Interviewer: Let's begin with the target, a VapC-family toxin from an actinomycete, possibly one domain of it: MKLLLDTHAFLWLTLGDDRLPQSARMIIDASDDIVLSTASVWEAEIKRAAGRLRVPPVEASAHAAGIPVIPVTATEATHAAGLPRHHRDPFDRMLVAQAQLSSRVLITRDADLRSYAVAVAW
And the nanobody everything starts from: EVQLVESGGGLVQPGGSLRLSCTTSTSLSSVDVMGWYRQAPGKQRELVASISSEGKTNYADSMKGRFTISRDNARNTVFLEMNNLTTEDTAVYYCNALILEPNGIFQEYWGQGTQVTVSS

Predicted complex (target, then binder):
Amino acid sequence: MKLLLDTHAFLWLTLGDDRLPQSARMIIDASDDIVLSTASVWEAEIKRAAGRLRVPPVEASAHAAGIPVIPVTATEATHAAGLPRHHRDPFDRMLVAQAQLSSRVLITRDADLRSYAVAVAW
Amino acid sequence: EVQLVESGGGLVQPGGSLRLSCTTSTSLSSVDVMGWYRQAPGKQRELVASISSEGKTNYADSMKGRFTISRDNARNTVFLEMNNLTTEDTAVYYCNALILEPNGIFQEYWGQGTQVTVSS
């Protein structure tokens, strides 16, 4: 099972935060292929730079956890731009696009992303 | 609707062993992750062990070396072998299944639980 972590799922996983539910931990533990998007690194680092998020540097945390950070490709960006319009920020749209194109289950608390044709878990 | 039925609980003395079974109403090969949880009185339910459809196992740190999860696809059954039990292992043990449904959502299914009591 191939997974893509959203920003909060990644942070809660790496910080040992109990807000990550045990069902998500079970799916993560069962997977041999877990990645973080560069889009999520960017989102989190914007918040860190603004003082709104107090966590270690995100790329270093991914490396320490053995979680590869995947790039955003032009094909993925084009796909994300064409998604059905919802009131969603571009980071979420990029994650949906990357998950769809790579056949990954998106680990996310955001119930609204279930409206897309993407497998989600929480 | 998927149904899970646990069995094998009971009373055992400290140092003893038990084997729990969980039988699924669906083909076990179609279940993405099977797990065992436990809940002691007044405590939160905690994951004990999990096994993927491909046989990958994971254990809570406190259970390593004492508990073994395994699966038998022909019988649609997952087992938890518990050895060297202590009174701290007394709890209701629950079987759990995670299945990716056709609508793209993982569904979580629970058994009714089986009581394990470790007492001298």
């Amino acid at each position: 099972m191939k997974l893509l972590l959203d920003t909060h799922a990644f942070l809660w996983l790496t910080l040992g935060d109990d807000r990550l539910p045990q069902s998500a931990r079970m799916i993560i533990d069962a997977s041999d292929d877990i990645v973080l998007s560069t889009a999520s690194v960017w989102e989190a680092e914007i918040k860190r730079a603004a003082g709104r998020l107090r966590v270690p540097p995100v790329e270093a945390s991914a490396h320490a956890a053995g979680i590869p950070v995947i790039p955003v490709t032009a094909t993925e960006a084009t796909h994300a731009a064409g998604l059905p319009r919802h009131h969603r920020d571009p980071f979420d749209r990029m994650l949906v696009a990357q998950a769809q194109l790579s056949s990954r289950v998106l680990i996310t608390r955001d119930a609204d992303l279930r409206s897309y044709a993407v497998a989600v878990a929480w | 609707e998927v149904q899970l039925v646990e069995s094998g609980g009971g009373l055992v003395q400290p140092g003893g062993s038990l084997r729990l079974s969980c039988t699924t109403s669906t083909s076990l090969s179609s279940v993405d992750v099977m797990g065992w949880y436990r809940q002691a009185p007044g405590k939160q339910r905690e994951l004990v062990a999990s096994i993927s459809s491909e046989g990958k196992t994971n254990y809570a740190d406190s259970m390593k070396g004492r508990f073994t999860i395994s699966r038998d696809n022909a019988r649609n059954t997952v087992f938890l072998e518990m050895n060297n039990l202590t009174t701290e292992d007394t709890a209701v043990y629950y079987c759990n299944a995670l299945i990716l449904e056709p609508n793209g959502i993982f569904q979580e299914y629970w058994g009714q639980g089986t009581q394990v009591t470790v007492s001298s």

Designer: Both chains are numbered sequentially, so the nanobody's numbers don't follow an antibody scheme. Everything here is predicted, the structures as well as the effects on binding; nothing has been measured.

Interviewer: Where does the starting design sit?

Designer: On a mostly greasy patch. The target offers M26, I27 and A30 from helices, V105 from a strand, and M1 and V118 to A121 from loops. D29 and R114 add charge. In the binder, V33 in CDR1 lies against the target's M26 and A30. In CDR2, S50 meets M26, while K56 pairs with the acidic D32 and bonds to the backbone of D29 and S31. In CDR3, L98 covers M26 and I27, I105 lies on R114, and F106 reaches M1, I27, V105 and A121.

Interviewer: The first variant has two substitutions: S to Y at position 50 and G to L at position 104. How do they alter the interaction?

Designer: S50 touches only the target's M26, and G104, in CDR3, has just a backbone-to-backbone hydrogen bond with V120. The interaction is predicted to be enhanced, so this variant becomes the reference. Y50 keeps M26 and adds contact and a hydrogen bond with D29. L104 keeps the V120 bond and covers A117, V118 and A119. K56 now pairs with D29 instead of D32. The likely reason is added nonpolar surface plus a polar partner for D29, though the two substitutions can't be credited separately.

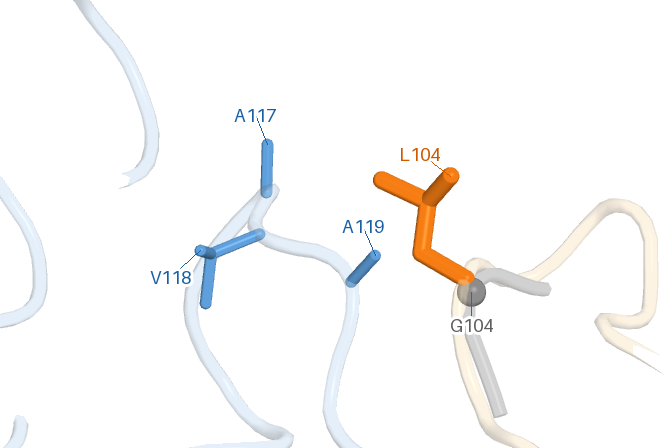
G to L at position 104 of the binder, with the old side chain in gray, the new one in orange and the target's A117, V118 and A119 in blue. Dashes in these pictures mark polar contacts in a single prediction; some don't hold up in repeat predictions, and the text doesn't count them.

Interviewer: Next, G to F at position 35 with L to A at position 104. Does that variant gain or lose affinity relative to the reference?

Designer: G35, in CDR1, has no steady contact with the target, while L104 covers A117, V118 and A119. A large loss of affinity is predicted, and the reference stays. The model no longer places the complex with confidence, so there are no new contacts to read. Alanine offers less nonpolar surface than leucine, and a bulky phenylalanine may disturb the binder itself. Either could be responsible.

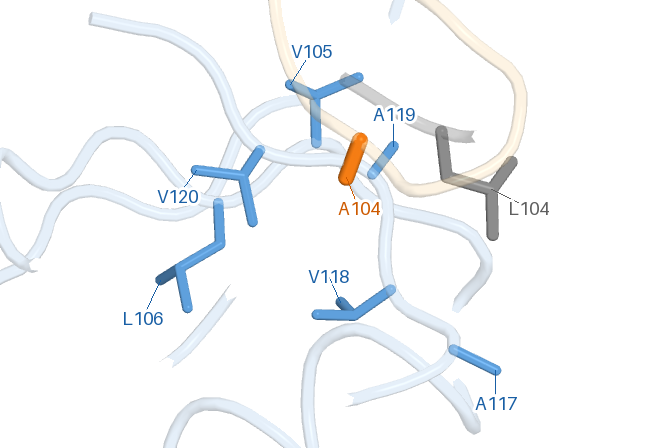
L to A at position 104, laid onto the earlier design's pose, near the target's V105, L106, A117, V118, A119 and V120.

Interviewer: Three threonines in CDR3: L to T at position 98, I to T at position 105 and E to T at position 108. Worth it?

Designer: L98 sits on the target's S23, M26 and I27, I105 lies on R114, and E108 only grazes S23. Probably not; binding is predicted to fall sharply, and the reference is kept. Again there is no trustworthy pose. Threonine is smaller and more polar than leucine or isoleucine, which suits a greasy helix poorly, but the variant doesn't show which substitution matters most.

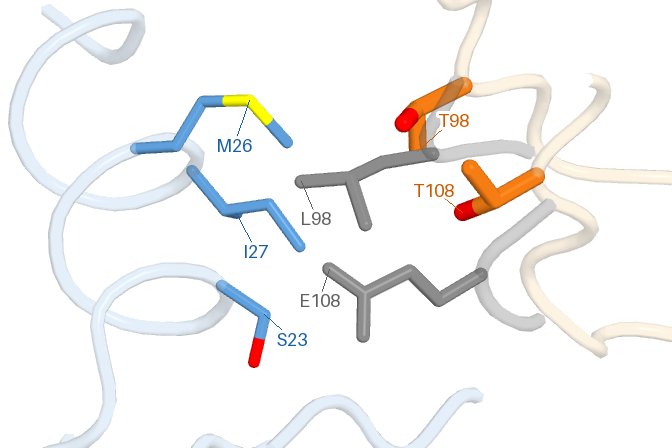
L to T at position 98 and E to T at position 108, beside the target's S23, M26 and I27.

Interviewer: Now a single substitution, L to M at position 104. What does it do to the interaction?

Designer: L104 covers the target's A117, V118 and A119 and shares a backbone hydrogen bond with V120. The interaction is predicted to be essentially unaltered, so the reference stays. M104 lies on the same three residues, although the bond to V120 is no longer seen. Both side chains are nonpolar and similar in size, which probably explains the tie.

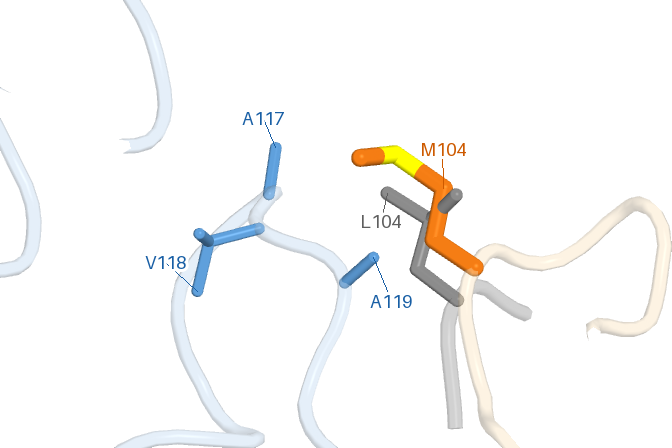
L to M at position 104, with the target's A117, V118 and A119.

Interviewer: Y to G at position 50, alone. Gain or loss of affinity?

Designer: Y50 lies against the target's M26 and D29 and hydrogen-bonds to D29. A large loss is predicted, and the reference is unchanged. The complex has no reliable placement. Glycine has no side chain, so it can offer neither the ring nor the hydroxyl; that is the probable cause, and here no other substitution shares the blame.

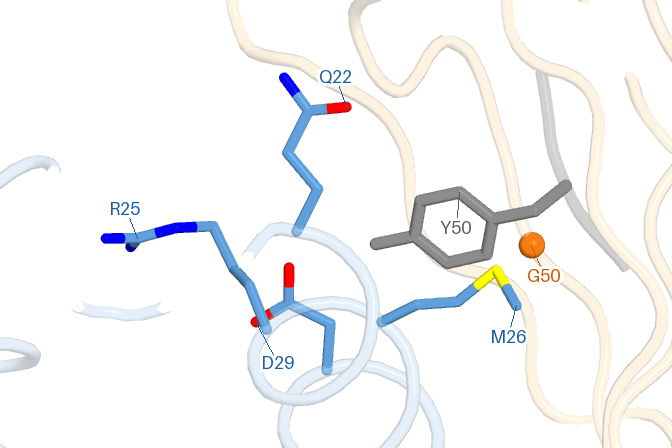
Y to G at position 50, with the target's Q22, R25, M26 and D29.

Interviewer: Back to CDR3: N to I at position 96, I to T at position 105 and F to L at position 106. Worth making?

Designer: N96 just grazes the target's M26, and I105 lies on R114. F106 fills the space among M1, I27, V105 and A121, with a backbone hydrogen bond to V120. Not for binding; no real change is expected, and the reference remains. I96 makes no steady contact, and T105 only brushes R114 and V120. L106 keeps I27, A121 and the backbone bond. Leucine is still greasy, which may be why the trio is tolerated.

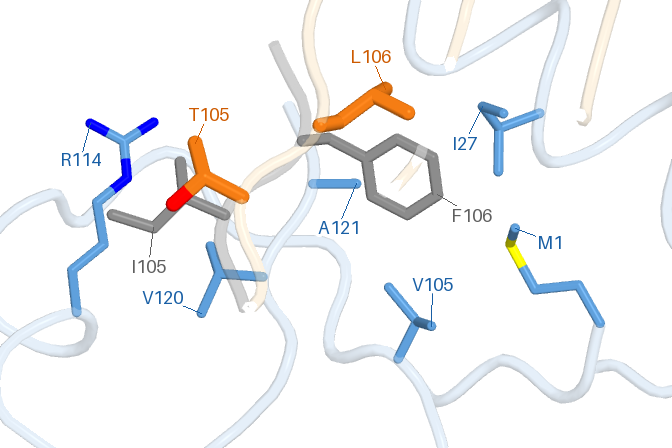
F to L at position 106 and I to T at position 105, with the target's M1, I27, V105, R114, V120 and A121.

Interviewer: L to I at position 98 together with F to P at position 106. How is the interaction altered?

Designer: L98 covers the target's S23, M26 and I27; F106 has the contacts just described. The interaction is predicted to be greatly diminished, so the reference stands. No dependable pose remains. Proline is smaller than phenylalanine and restricts the backbone, so it is a plausible culprit, but this variant can't separate it from the change at 98.

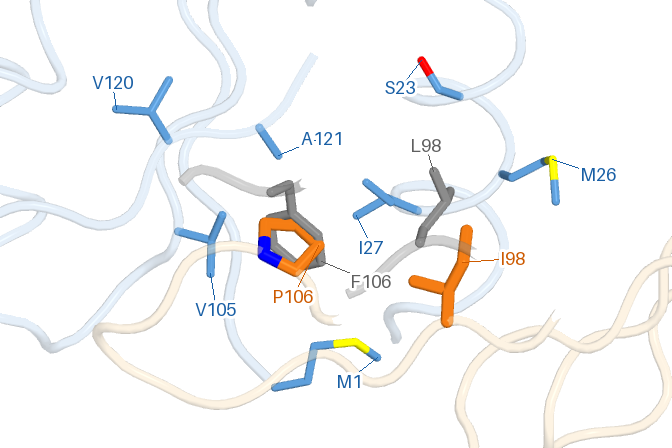
F to P at position 106 and L to I at position 98, with the target's M1, S23, M26, I27, V105, V120 and A121.

Interviewer: The next variant has Y to R at position 50, S to I at position 52 and F to R at position 106. Does it gain or lose affinity?

Designer: Y50 holds the target's M26 and D29, S52 in CDR2 touches A30, and F106 sits in its nonpolar surroundings. A large loss is predicted, and the reference is retained. The pose can't be trusted. One likely problem is arginine at 106, a charged side chain in place of a greasy one and close to the target's own R114. The three effects remain tangled.

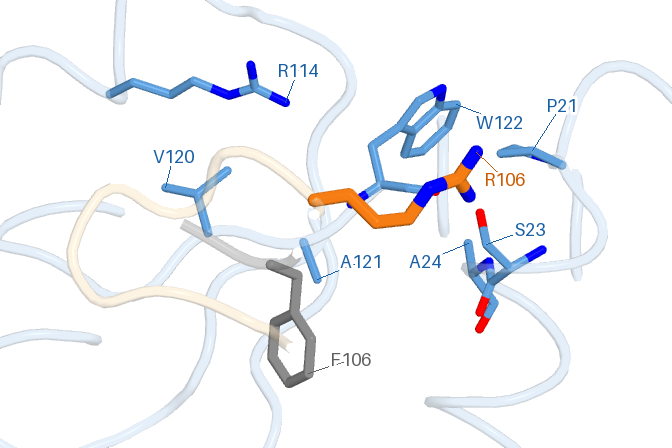
F to R at position 106, laid onto the earlier design's pose, near the target's P21, S23, A24, R114, V120, A121 and W122.

Interviewer: CDR1 now: L to D at position 28, S to E at position 30 and V to I at position 33. Worth it?

Designer: L28 and S30 have no steady contact with the target, and V33 rests on M26. Probably, yes. A gain in binding is predicted, and all three substitutions carry forward in a new reference. I33 reaches M26, I27 and A30, while S52 loses its contact with A30. Isoleucine's extra bulk on a greasy helix is the visible reason. D28 and E30 still touch nothing steadily, so the contacts don't reveal their share.

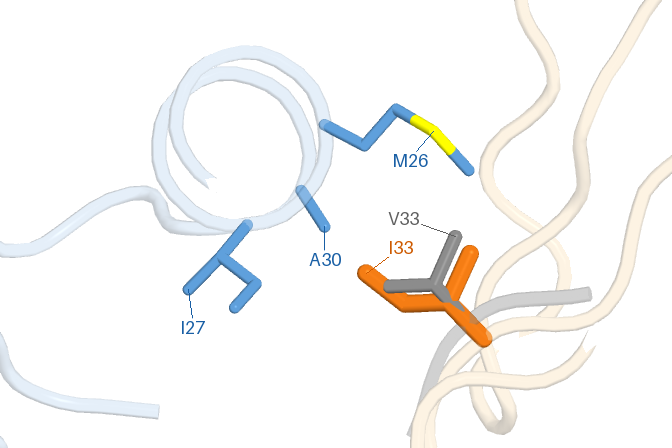
V to I at position 33, with the target's M26, I27 and A30.

Interviewer: On that reference, D to H at position 32 and L to I at position 98. What happens to the interaction?

Designer: The binder's D32 lies on the target's M1, and L98 covers S23, M26 and I27. The interaction is predicted to be enhanced, and both substitutions join the reference. Yet H32 still lies on M1, I98 keeps the same three neighbours, and I33 lets go of A30. The contacts don't explain the gain, or say which substitution brings it.

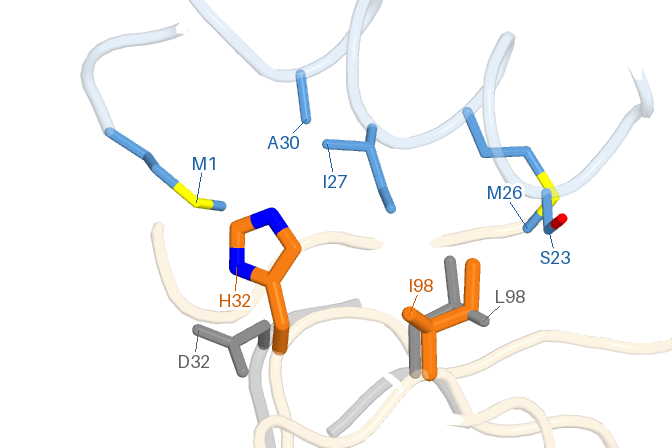
L to I at position 98 and D to H at position 32, with the target's M1, S23, M26, I27 and A30.

Interviewer: K to T at position 56, I to T at position 105 and F to I at position 106. Gain or loss of affinity?

Designer: K56 pairs with the target's D29 and bonds to its backbone. I105 lies on R114 and V120, and F106 on M1, V105 and A121. A large loss is predicted, and the reference holds. There is no confident placement to inspect. Threonine can't supply lysine's positive charge to D29, which is a likely contributor, though three substitutions share the result.

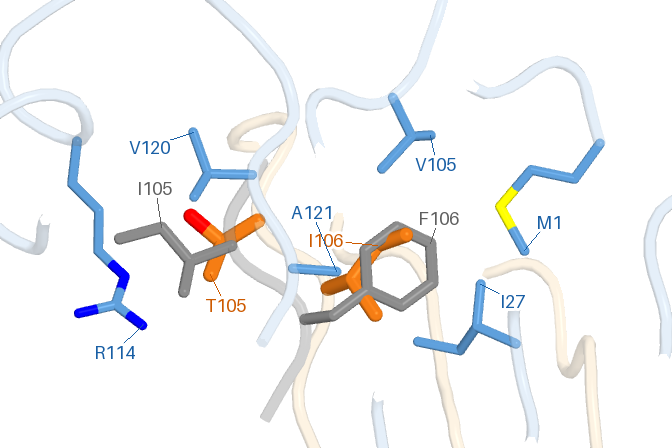
F to I at position 106 and I to T at position 105, with the target's M1, I27, V105, R114, V120 and A121.

Interviewer: K to N at position 56 with L to I at position 104. Would you make it?

Designer: K56 has that charged pairing with the target's D29, and L104 covers A117, V118 and A119. Probably not; binding is predicted to fall steeply, leaving the reference in place. The pose is lost here too. Asparagine is polar but uncharged, so the pairing with D29 can't survive. Isoleucine at 104 stays greasy, but its effect isn't isolated.

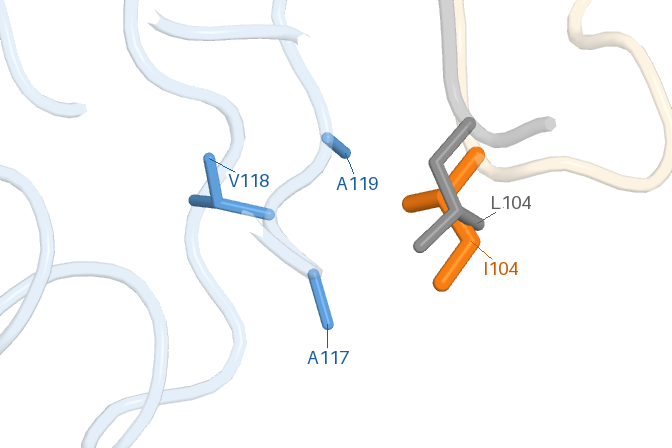
L to I at position 104, with the target's A117, V118 and A119.

Interviewer: L to I at position 100, alone. How does it change the interaction?

Designer: L100, in CDR3, has no steady contact with the target. The interaction is predicted to be enhanced, and I100 enters the reference. It only grazes the target's M1, too little to explain the gain.

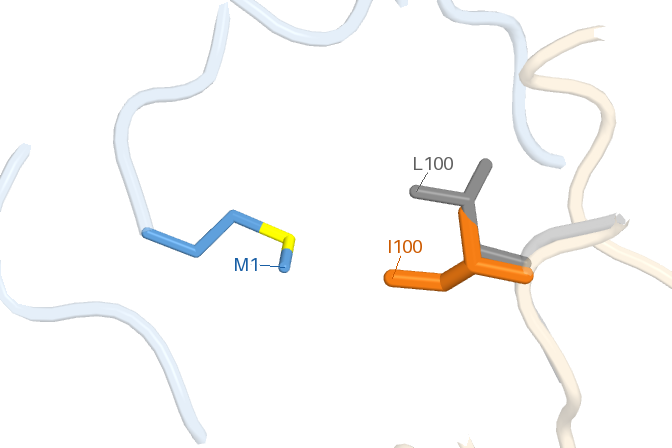
L to I at position 100, with the target's M1.

Interviewer: I to P at position 33 and Y to T at position 50. Gain or loss?

Designer: I33 lies on the target's M26 and I27, and Y50 on M26 and D29 with its hydrogen bond. A large loss of affinity is predicted, and the reference stays. No pose can be relied on. Threonine lacks tyrosine's ring, and proline may strain CDR1; the variant doesn't separate them.

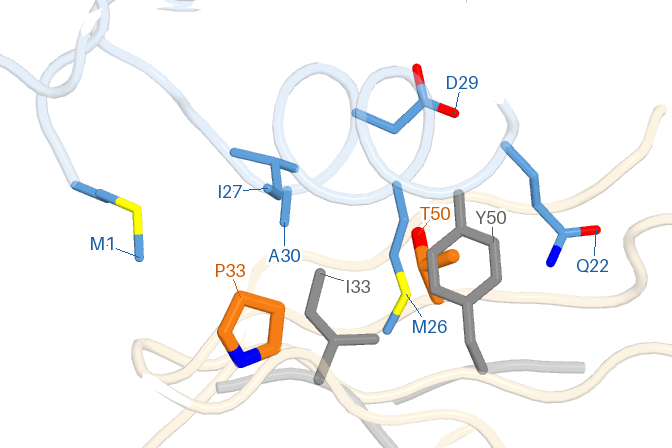
Y to T at position 50 and I to P at position 33, with the target's M1, Q22, M26, I27, D29 and A30.

Interviewer: And Y to S at position 50 on its own?

Designer: The same tyrosine contacts with the target's M26 and D29 are at stake. Probably not worth it; a steep fall in binding is predicted, and the reference is unchanged. The placement is lost. Serine keeps a hydroxyl but not the large aromatic ring, so the ring's size probably matters.

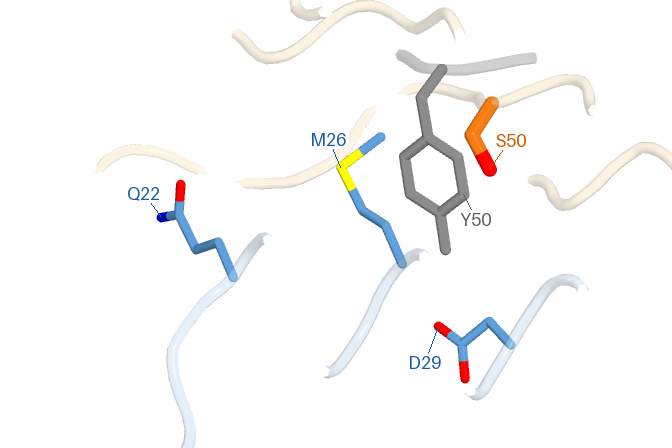
Y to S at position 50, with the target's Q22, M26 and D29.

Interviewer: So which design is the overall best?

Designer: The reference that took in I100, predicted to bind far better than the start: EVQLVESGGGLVQPGGSLRLSCTTSTSDSEVHIMGWYRQAPGKQRELVAYISSEGKTNYADSMKGRFTISRDNARNTVFLEMNNLTTEDTAVYYCNAIIIEPNLIFQEYWGQGTQVTVSS

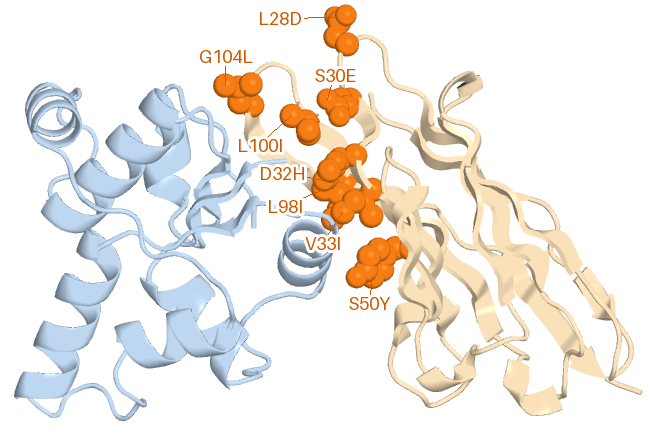
The whole final complex, with the target in pale blue, the binder in pale orange and the side chains that differ from the start as orange spheres.

Interviewer: What does this target want from a binder?

Designer: The predictions favor tyrosine at 50, lying on the target's M26 and bonding to D29. Glycine or serine alone costs a great deal there. They also favor keeping lysine at 56 opposite D29, since both variants that remove its charge do badly, though each carries other substitutions. Positions 33 and 98 face the M26 and I27 helix, where isoleucine serves well; threonine at 98 and proline at 33 appear only in failing combinations. At 104, leucine or methionine suits the A117 to A119 stretch, while alanine and isoleucine remain doubtful. At 106, keep a greasy side chain: phenylalanine works and leucine is tolerated, but proline, arginine and isoleucine occur only in variants that fail. Position 105 seems more forgiving, as threonine there is tolerated in one combination. Finally, the gains involving 28, 30, 32 and 100 are real only as predictions, and the contacts leave them largely unexplained.